Fitting a two-helix binder to a Vibrio fructose phosphotransferase

A patch of protein surface that mixes oily side chains with charges and bare backbone poses an awkward chemical problem. A partner has to cover the oily parts without stranding polar groups that were comfortable in water. Here the patch belongs to protein-N(pi)-phosphohistidine--D-fructose phosphotransferase from Vibrio, possibly just one domain of it, and the partner is a 65-residue minibinder.

Target sequence: MNIVAVTSCISGVAYTYMAAELLEQHCQQRNINVVIETQGAFGSGFTLHDEDIRNADVAVLIADGDIKGFQRFDNCRQIKTDITHFLRNQLPLLKALDEIKGMPANTVKTV

Starting binder: MSKKLEKAFKKAAKEYAELLIEAQEETQELLEENEDFTEEEPDEKFDETLENYDEAFLKIYAENQ

This is the structural model for those sequences.
Amino acid sequence: MNIVAVTSCISGVAYTYMAAELLEQHCQQRNINVVIETQGAFGSGFTLHDEDIRNADVAVLIADGDIKGFQRFDNCRQIKTDITHFLRNQLPLLKALDEIKGMPANTVKTV
Amino acid sequence: MSKKLEKAFKKAAKEYAELLIEAQEETQELLEENEDFTEEEPDEKFDETLENYDEAFLKIYAENQ
């Protein structure tokens, strides 16, 4: 299973990096491939390549506001969650990842 | 922001994420082993670790200004 993710936090760039690491460590434990784009106030960071998005089974969007370039994921299965909620409990998102695999390509889940 | 600064942020986030996951796993084990334990109380270990991460992040930022 391949996923792409975006983490974005208007309230604090620190949580953008923490959410990315929490997601990556949980994915590593589950043998899930993940490529993560962090969006923040500092500007220049890694941006998902078109190939990463094309290869992804699911786009995971972890934010407290608008995500730059949201339309890139219009054809992906999507899981959306609030970044503060995700920091305190990753299990609802991880459960959604297990559930969304068998669903239609246009499925959007909010946890 | 320099690549060196971003690498330092990612390193701190990685180390503290490991601690946060460990704290969450310990809480889950207590819930499974103790019928009377509830999640209504604050997770003090989780909260302390997140505060320490926030402080470490700010220190890295200040040192590179």

The binder's first helix lies along target Y17, M18, E21 and L22. Its second runs past target R88, Y15, A14 and V13 to the loop residue F42. Each step makes one or more edits to the parent sequence, meaning the best design so far, and is compared with it. All structures and effects here come from computer predictions, and none has been measured.

Step 1. The A13Y + E18S variant is predicted to underperform the parent sequence by a wide margin. Binder A13, in the first helix, sits against target Y17 and E21, while binder E18 only grazes target Q25. The variant cannot be placed reliably on the target, so there are no new contacts to read. A tyrosine ring may not fit where a methyl group did, though the serine, a weaker helix former, could share the blame.

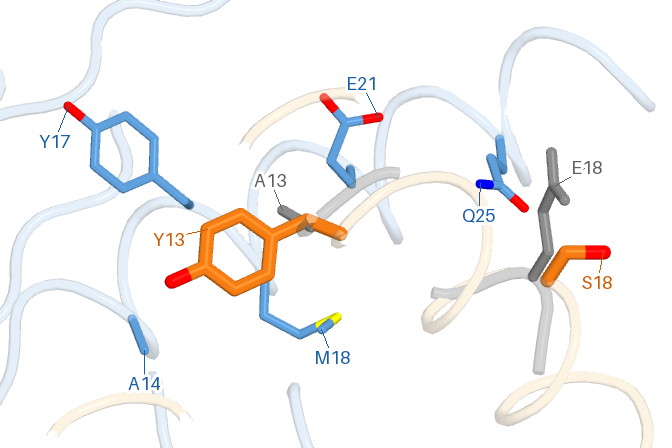
A13Y + E18S near target Y17, E21 and Q25, with old side chains in gray, new ones in orange and target residues in blue. Dashes in these pictures mark polar contacts in a single prediction; the description keeps to bonds found in a majority of the models.

Step 2. For the F57Y variant, the predicted strength of binding shrinks. Binder F57, in the second helix, rests on target V13, A14 and Y17, and the tyrosine keeps V13 and A14 but leaves Y17. Hydrogen bonds appear elsewhere, including one from binder D54 to target Y15, without making up the loss. The only chemical change is an added hydroxyl, which probably suits this nonpolar spot poorly.

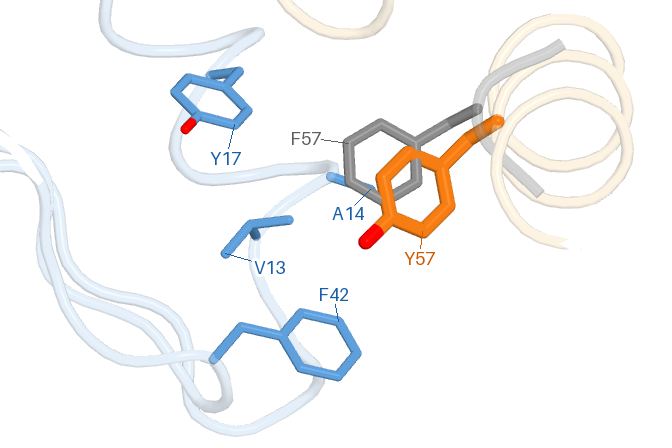
F57Y beside target V13, A14, Y17 and F42.

Step 3. With A17V + Q24L + L50M, the modelled binder appears to bind the target more tightly. Binder V17 puts a larger nonpolar group against the same target residues as the alanine: M18, E21 and L22. Binder L24 trades a hydrogen bond to the backbone of target R88 for nonpolar contact with that residue. In the second helix, M50 extends beyond the leucine's contact with target Y15 to reach A14 and M18, and elsewhere binder K14 gains a salt bridge to target E21. Fuller coverage of the oily surface is a plausible explanation, though no edit can be credited alone. All three join the parent sequence.

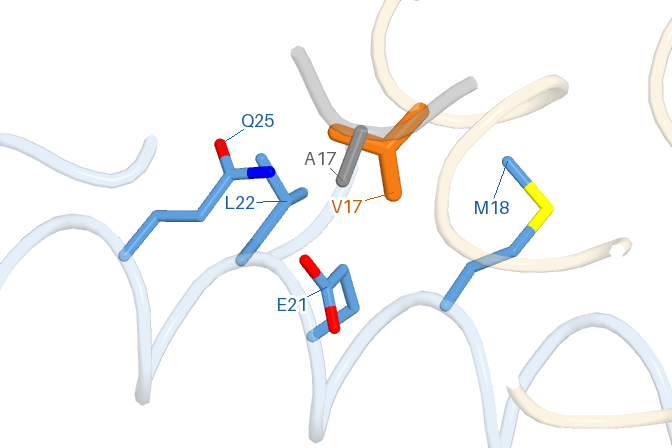
A17V among target M18, E21, L22 and Q25.

Step 4. The M50L + D54Q mutant is expected to bind the target less avidly than the parent sequence. Back at binder position 50, leucine touches target Y15 and L87 but gives up A14 and M18. Binder Q54 preserves the aspartate's contacts, including hydrogen bonds to the backbone of target V13 and A14. That points toward the loss of methionine's long, flexible chain, although removing the charge at 54 may also matter.

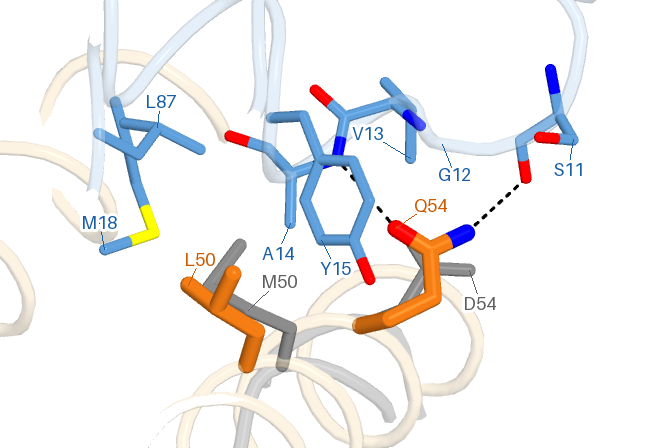
M50L + D54Q with target V13, A14, Y15, M18 and L87.

Step 5. The predicted effect of E6D on affinity is beneficial. In the parent sequence, binder E6 lies against G45 in a target loop. The aspartate keeps that contact, leans on target Y17 and forms a hydrogen bond with it. The charge is unchanged, so the shorter chain probably holds the carboxylate in a better place for the tyrosine. D6 is carried forward.

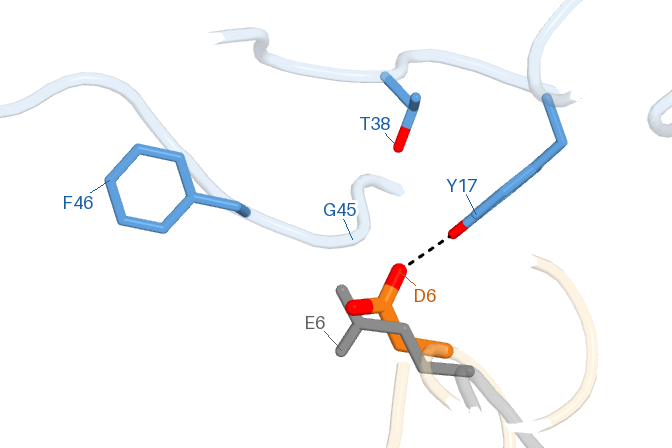
E6D near target Y17 and G45.

Step 6. In the prediction, Y16N + D43E falls far short of the parent sequence in binding. Binder N16 still meets target M18, but offers a small polar amide in place of an aromatic ring, and neighboring binder V17 loses touch with M18. In the second helix, E43 contacts target R88 without the salt bridge that D43 made. Poorer cover for the methionine and the lost charge pairing could both contribute.

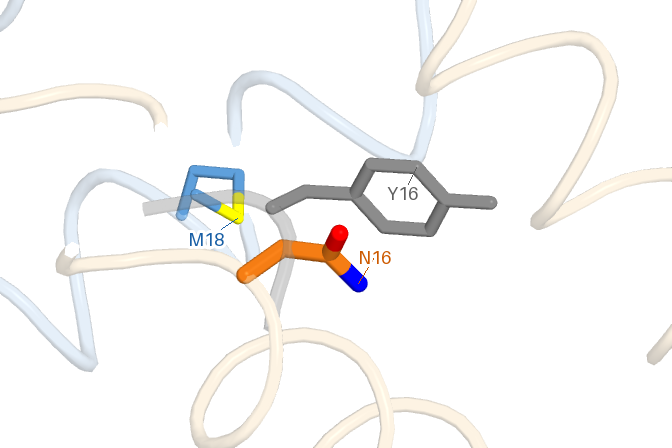
Y16N next to target M18.

Step 7. For M1I + F9L + F46Q, the computed strength of binding shrinks sharply. In the parent sequence, binder M1 and F9 both lie against target Y17 and F42, with F9 also reaching V13, while binder F46 covers target T84 and R88. No dependable arrangement of the complex emerges for the variant. Removing aromatic rings from both ends of the interface is a likely cause, but the edits cannot be separated.

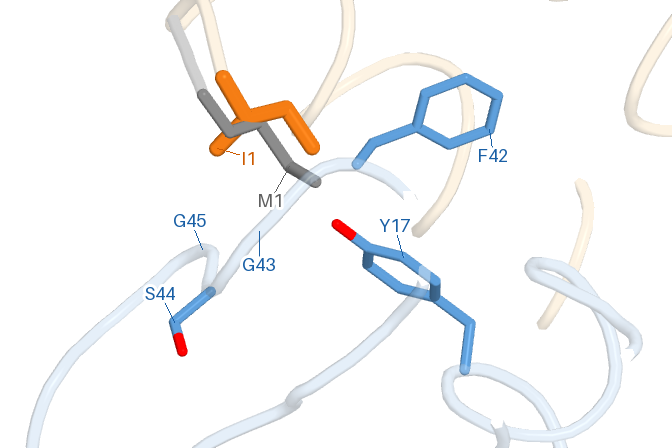
M1I by target Y17 and the loop from F42 to G45.

Step 8. With K10R + P42A, the binder is predicted to hold the target much more tightly. Binder R10 lies against target Y17, as the lysine did, and binder position 42 just brushes target R88 before and after. The contacts therefore do not explain the gain. Arginine's flat guanidinium group may sit better on an aromatic ring, and alanine may steady the second helix, but neither idea is tested alone. Both edits enter the parent sequence.

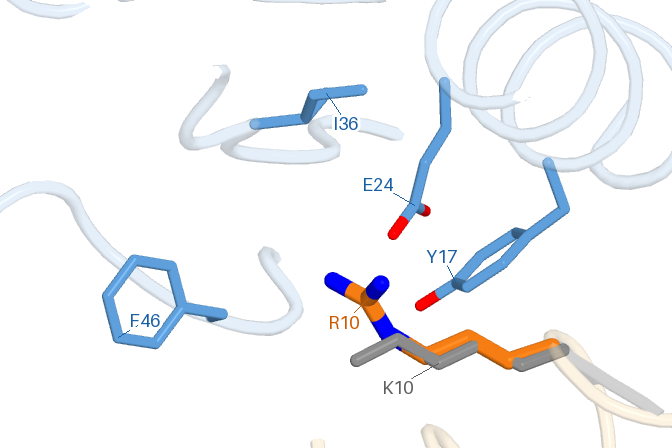
K10R with target Y17, E24, I36 and F46.

Step 9. The Y16V + I21V + F46Q mutant should, by prediction, bind far less avidly than the parent sequence. Binder V16 hardly reaches target M18, although V21 makes closer contact with target L22. Binder Q46 forms a hydrogen bond to target R88 but abandons T84 and L87, which the phenylalanine covered. Binder M50 also slips off target A14 and M18. The new polar bond seems a poor exchange for so much nonpolar contact.

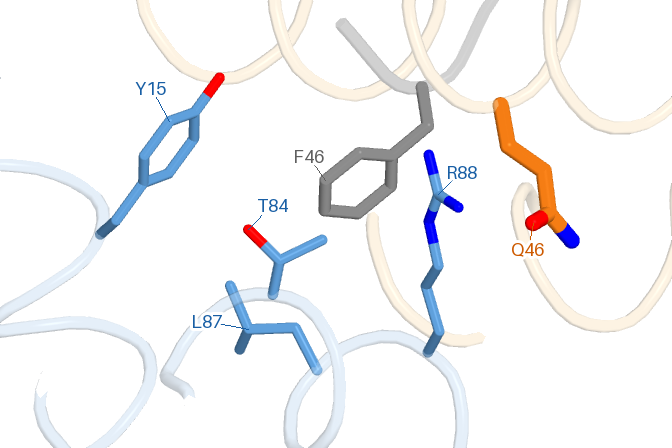
F46Q facing target Y15, T84, L87 and R88.

Step 10. The expected effect of K14N + D54S on affinity is detrimental. Binder N14 can hydrogen bond to target E21, but being neutral it cannot replace the lysine's salt bridge. Binder S54 only skims target A14, losing the contact with G12 and the bonds to the V13 and A14 backbone. Backbone NH groups near the start of a helix are natural partners for a carboxylate, and serine is probably too short to reach them. Either loss could account for the decline.

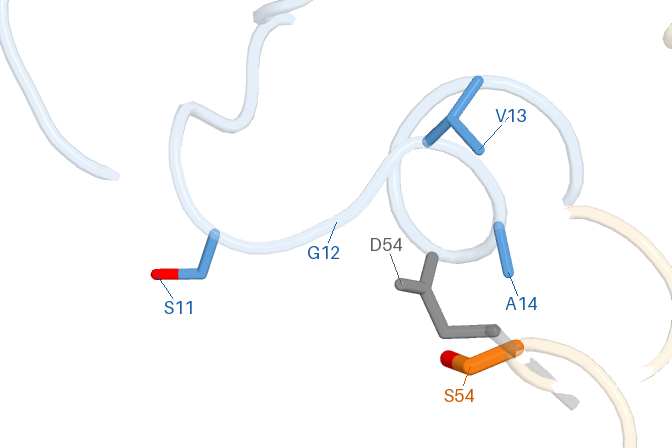
D54S near target S11, G12, V13 and A14.

Step 11. The D6P + E18Q + D54F variant's modelled binding badly underperforms that of the parent sequence. Binder P6 has no side-chain group to hydrogen bond with target Y17, and hardly meets it. Binder F54 touches target A14 but cannot bond to the backbone there. Binder Q18 gains a hydrogen bond to target Q25, and D47 a salt bridge to target R88, yet these apparently fail to offset the loss of both aspartates.

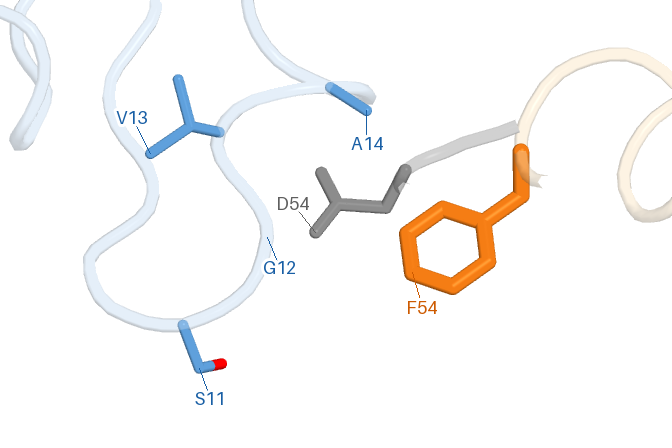
D54F against the target stretch from S11 to A14.

Step 12. For F9T + A42M, the predicted strength of binding drops steeply. Binder F9 spans target V13, Y17 and F42, whereas binder A42 is at the fringe near target R88. The variant's position on the target is too uncertain to interpret. A small polar threonine could hardly fill the ring's place, a reading consistent with step 7, though the methionine's share is unknown.

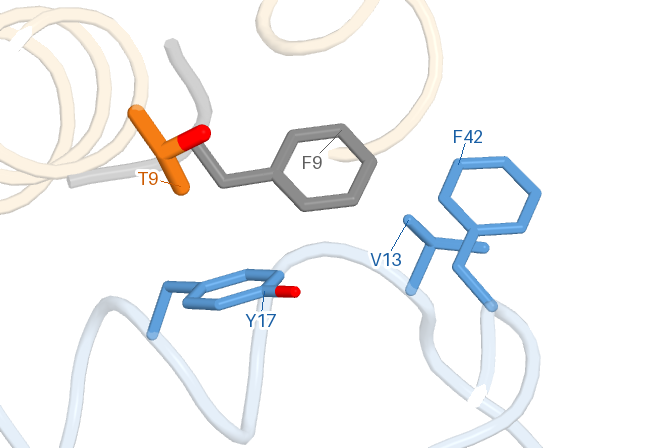
F9T beside target V13, Y17 and F42.

Step 13. With Q28A, the modelled binder appears to bind the target about as tightly as before. Neither glutamine nor alanine at this first-helix position makes a lasting contact with the target, so there is presumably little to gain or lose. The parent sequence keeps Q28.

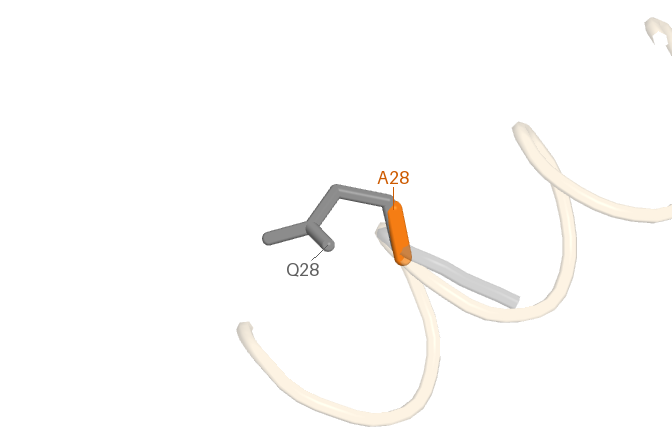
Q28A, with no target residue close enough to be drawn.

Step 14. The K14Y + M50Y + D54L mutant is expected to bind much less avidly than the parent sequence. Binder Y14 stays against target E21 but has no charge to pair with it. Binder Y50 meets target Y15 and L87 while missing A14 and M18, and L54 forfeits the backbone hydrogen bonds to target V13 and A14. Extra hydrophobic bulk seems no substitute for matching shape and polarity.

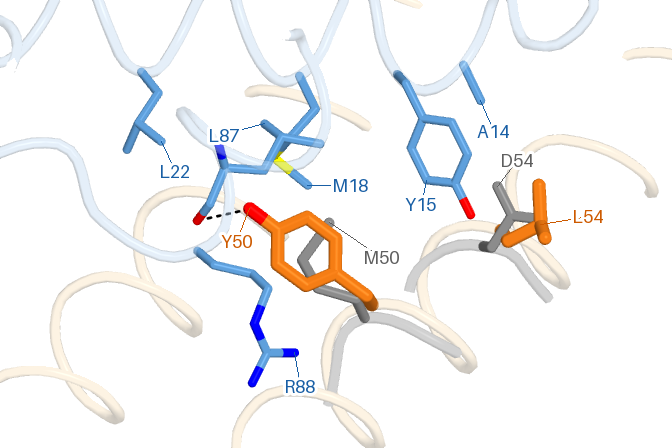
M50Y + D54L near target A14, Y15, M18 and L87, with the old binder laid onto the new pose.

Step 15. Little or no effect on affinity is expected from L24Q + D43L. Binder Q24 recovers its hydrogen bond to the backbone of target R88. Binder L43 touches R88 without a salt bridge, but binder E39 now supplies one. This edge seems to accept alternative arrangements, which suggests that losing D43's salt bridge need not be costly if another acid takes over. The parent sequence is unchanged.

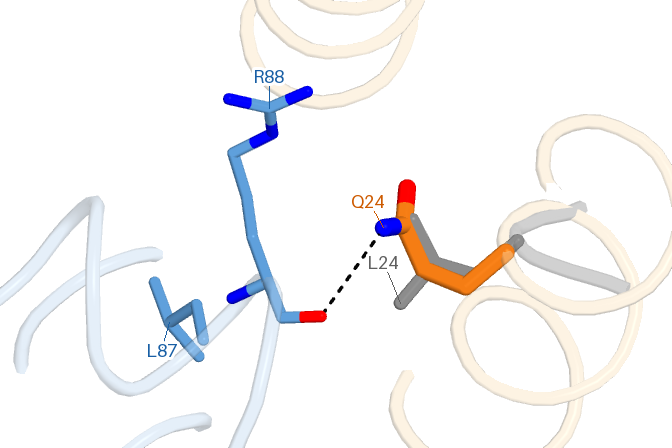
L24Q by target L87 and R88.

Step 16. K14R + M50Y is predicted to trail the parent sequence considerably in binding. Binder R14 keeps the positive charge and still touches target E21, yet the salt bridge disappears. Binder Y50 contacts only target Y15, and nearby binder D54 loses its hold on target G12 and A14. The rigid ring may be disturbing the fit of the second helix, although the arginine could also be responsible.

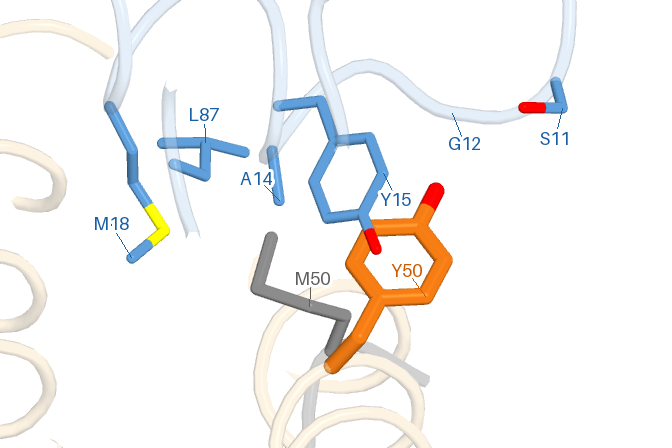
M50Y among target G12, A14, Y15, M18 and L87.

Step 17. For D6T + F9M + M50V, the computed strength of binding shrinks greatly. Binder T6 loses the hydrogen bond to target Y17 and merely grazes G45. Binder M9 keeps target V13 and Y17 but misses F42, and V50 retains only target Y15. Each replacement reaches less of the target, so the penalty may well be shared.

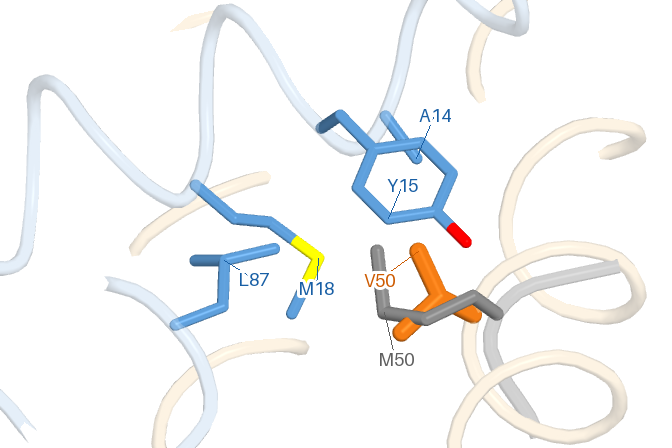
M50V with target A14, Y15, M18 and L87.

The best design overall is the one from step 8, carrying E6D + K10R + A17V + Q24L + P42A + L50M. It is predicted to bind far better than the starting binder, and its interface is modelled with confidence.

Final binder: MSKKLDKAFRKAAKEYVELLIEALEETQELLEENEDFTEEEADEKFDETMENYDEAFLKIYAENQ

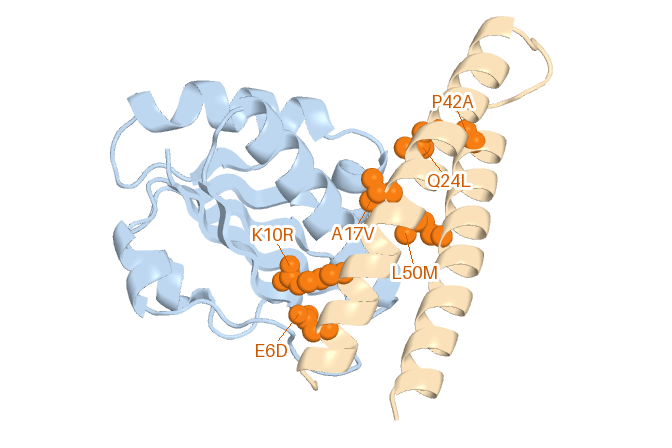
The whole final complex, with the target in pale blue, the binder in pale orange and side chains that differ from the start as orange spheres.

The predictions favor a broad nonpolar face with well-placed polar groups, although most of the evidence comes from combined edits. Around target V13, Y17 and F42, they favor phenylalanine at binder positions 9 and 57, with aspartate at 6 and arginine at 10 against Y17. Target M18 is covered by binder Y16, V17, L20, M50 and Y53, and of the residues tried at 50, only methionine spans target A14, Y15 and M18. Binder F46 covers target T84, L87 and R88. The preferred polar partners are binder K14 for target E21 and binder D54 for the backbone of target V13 and A14.

The same predictions argue against a hydroxyl on the ring at binder position 57 and, less directly, against bulk at 13, loss of the rings at 9, 16 or 46, and short or greasy side chains at 54. Binder position 28 looks tolerant, as do 24 and 43 when changed together with an acid still available for target R88.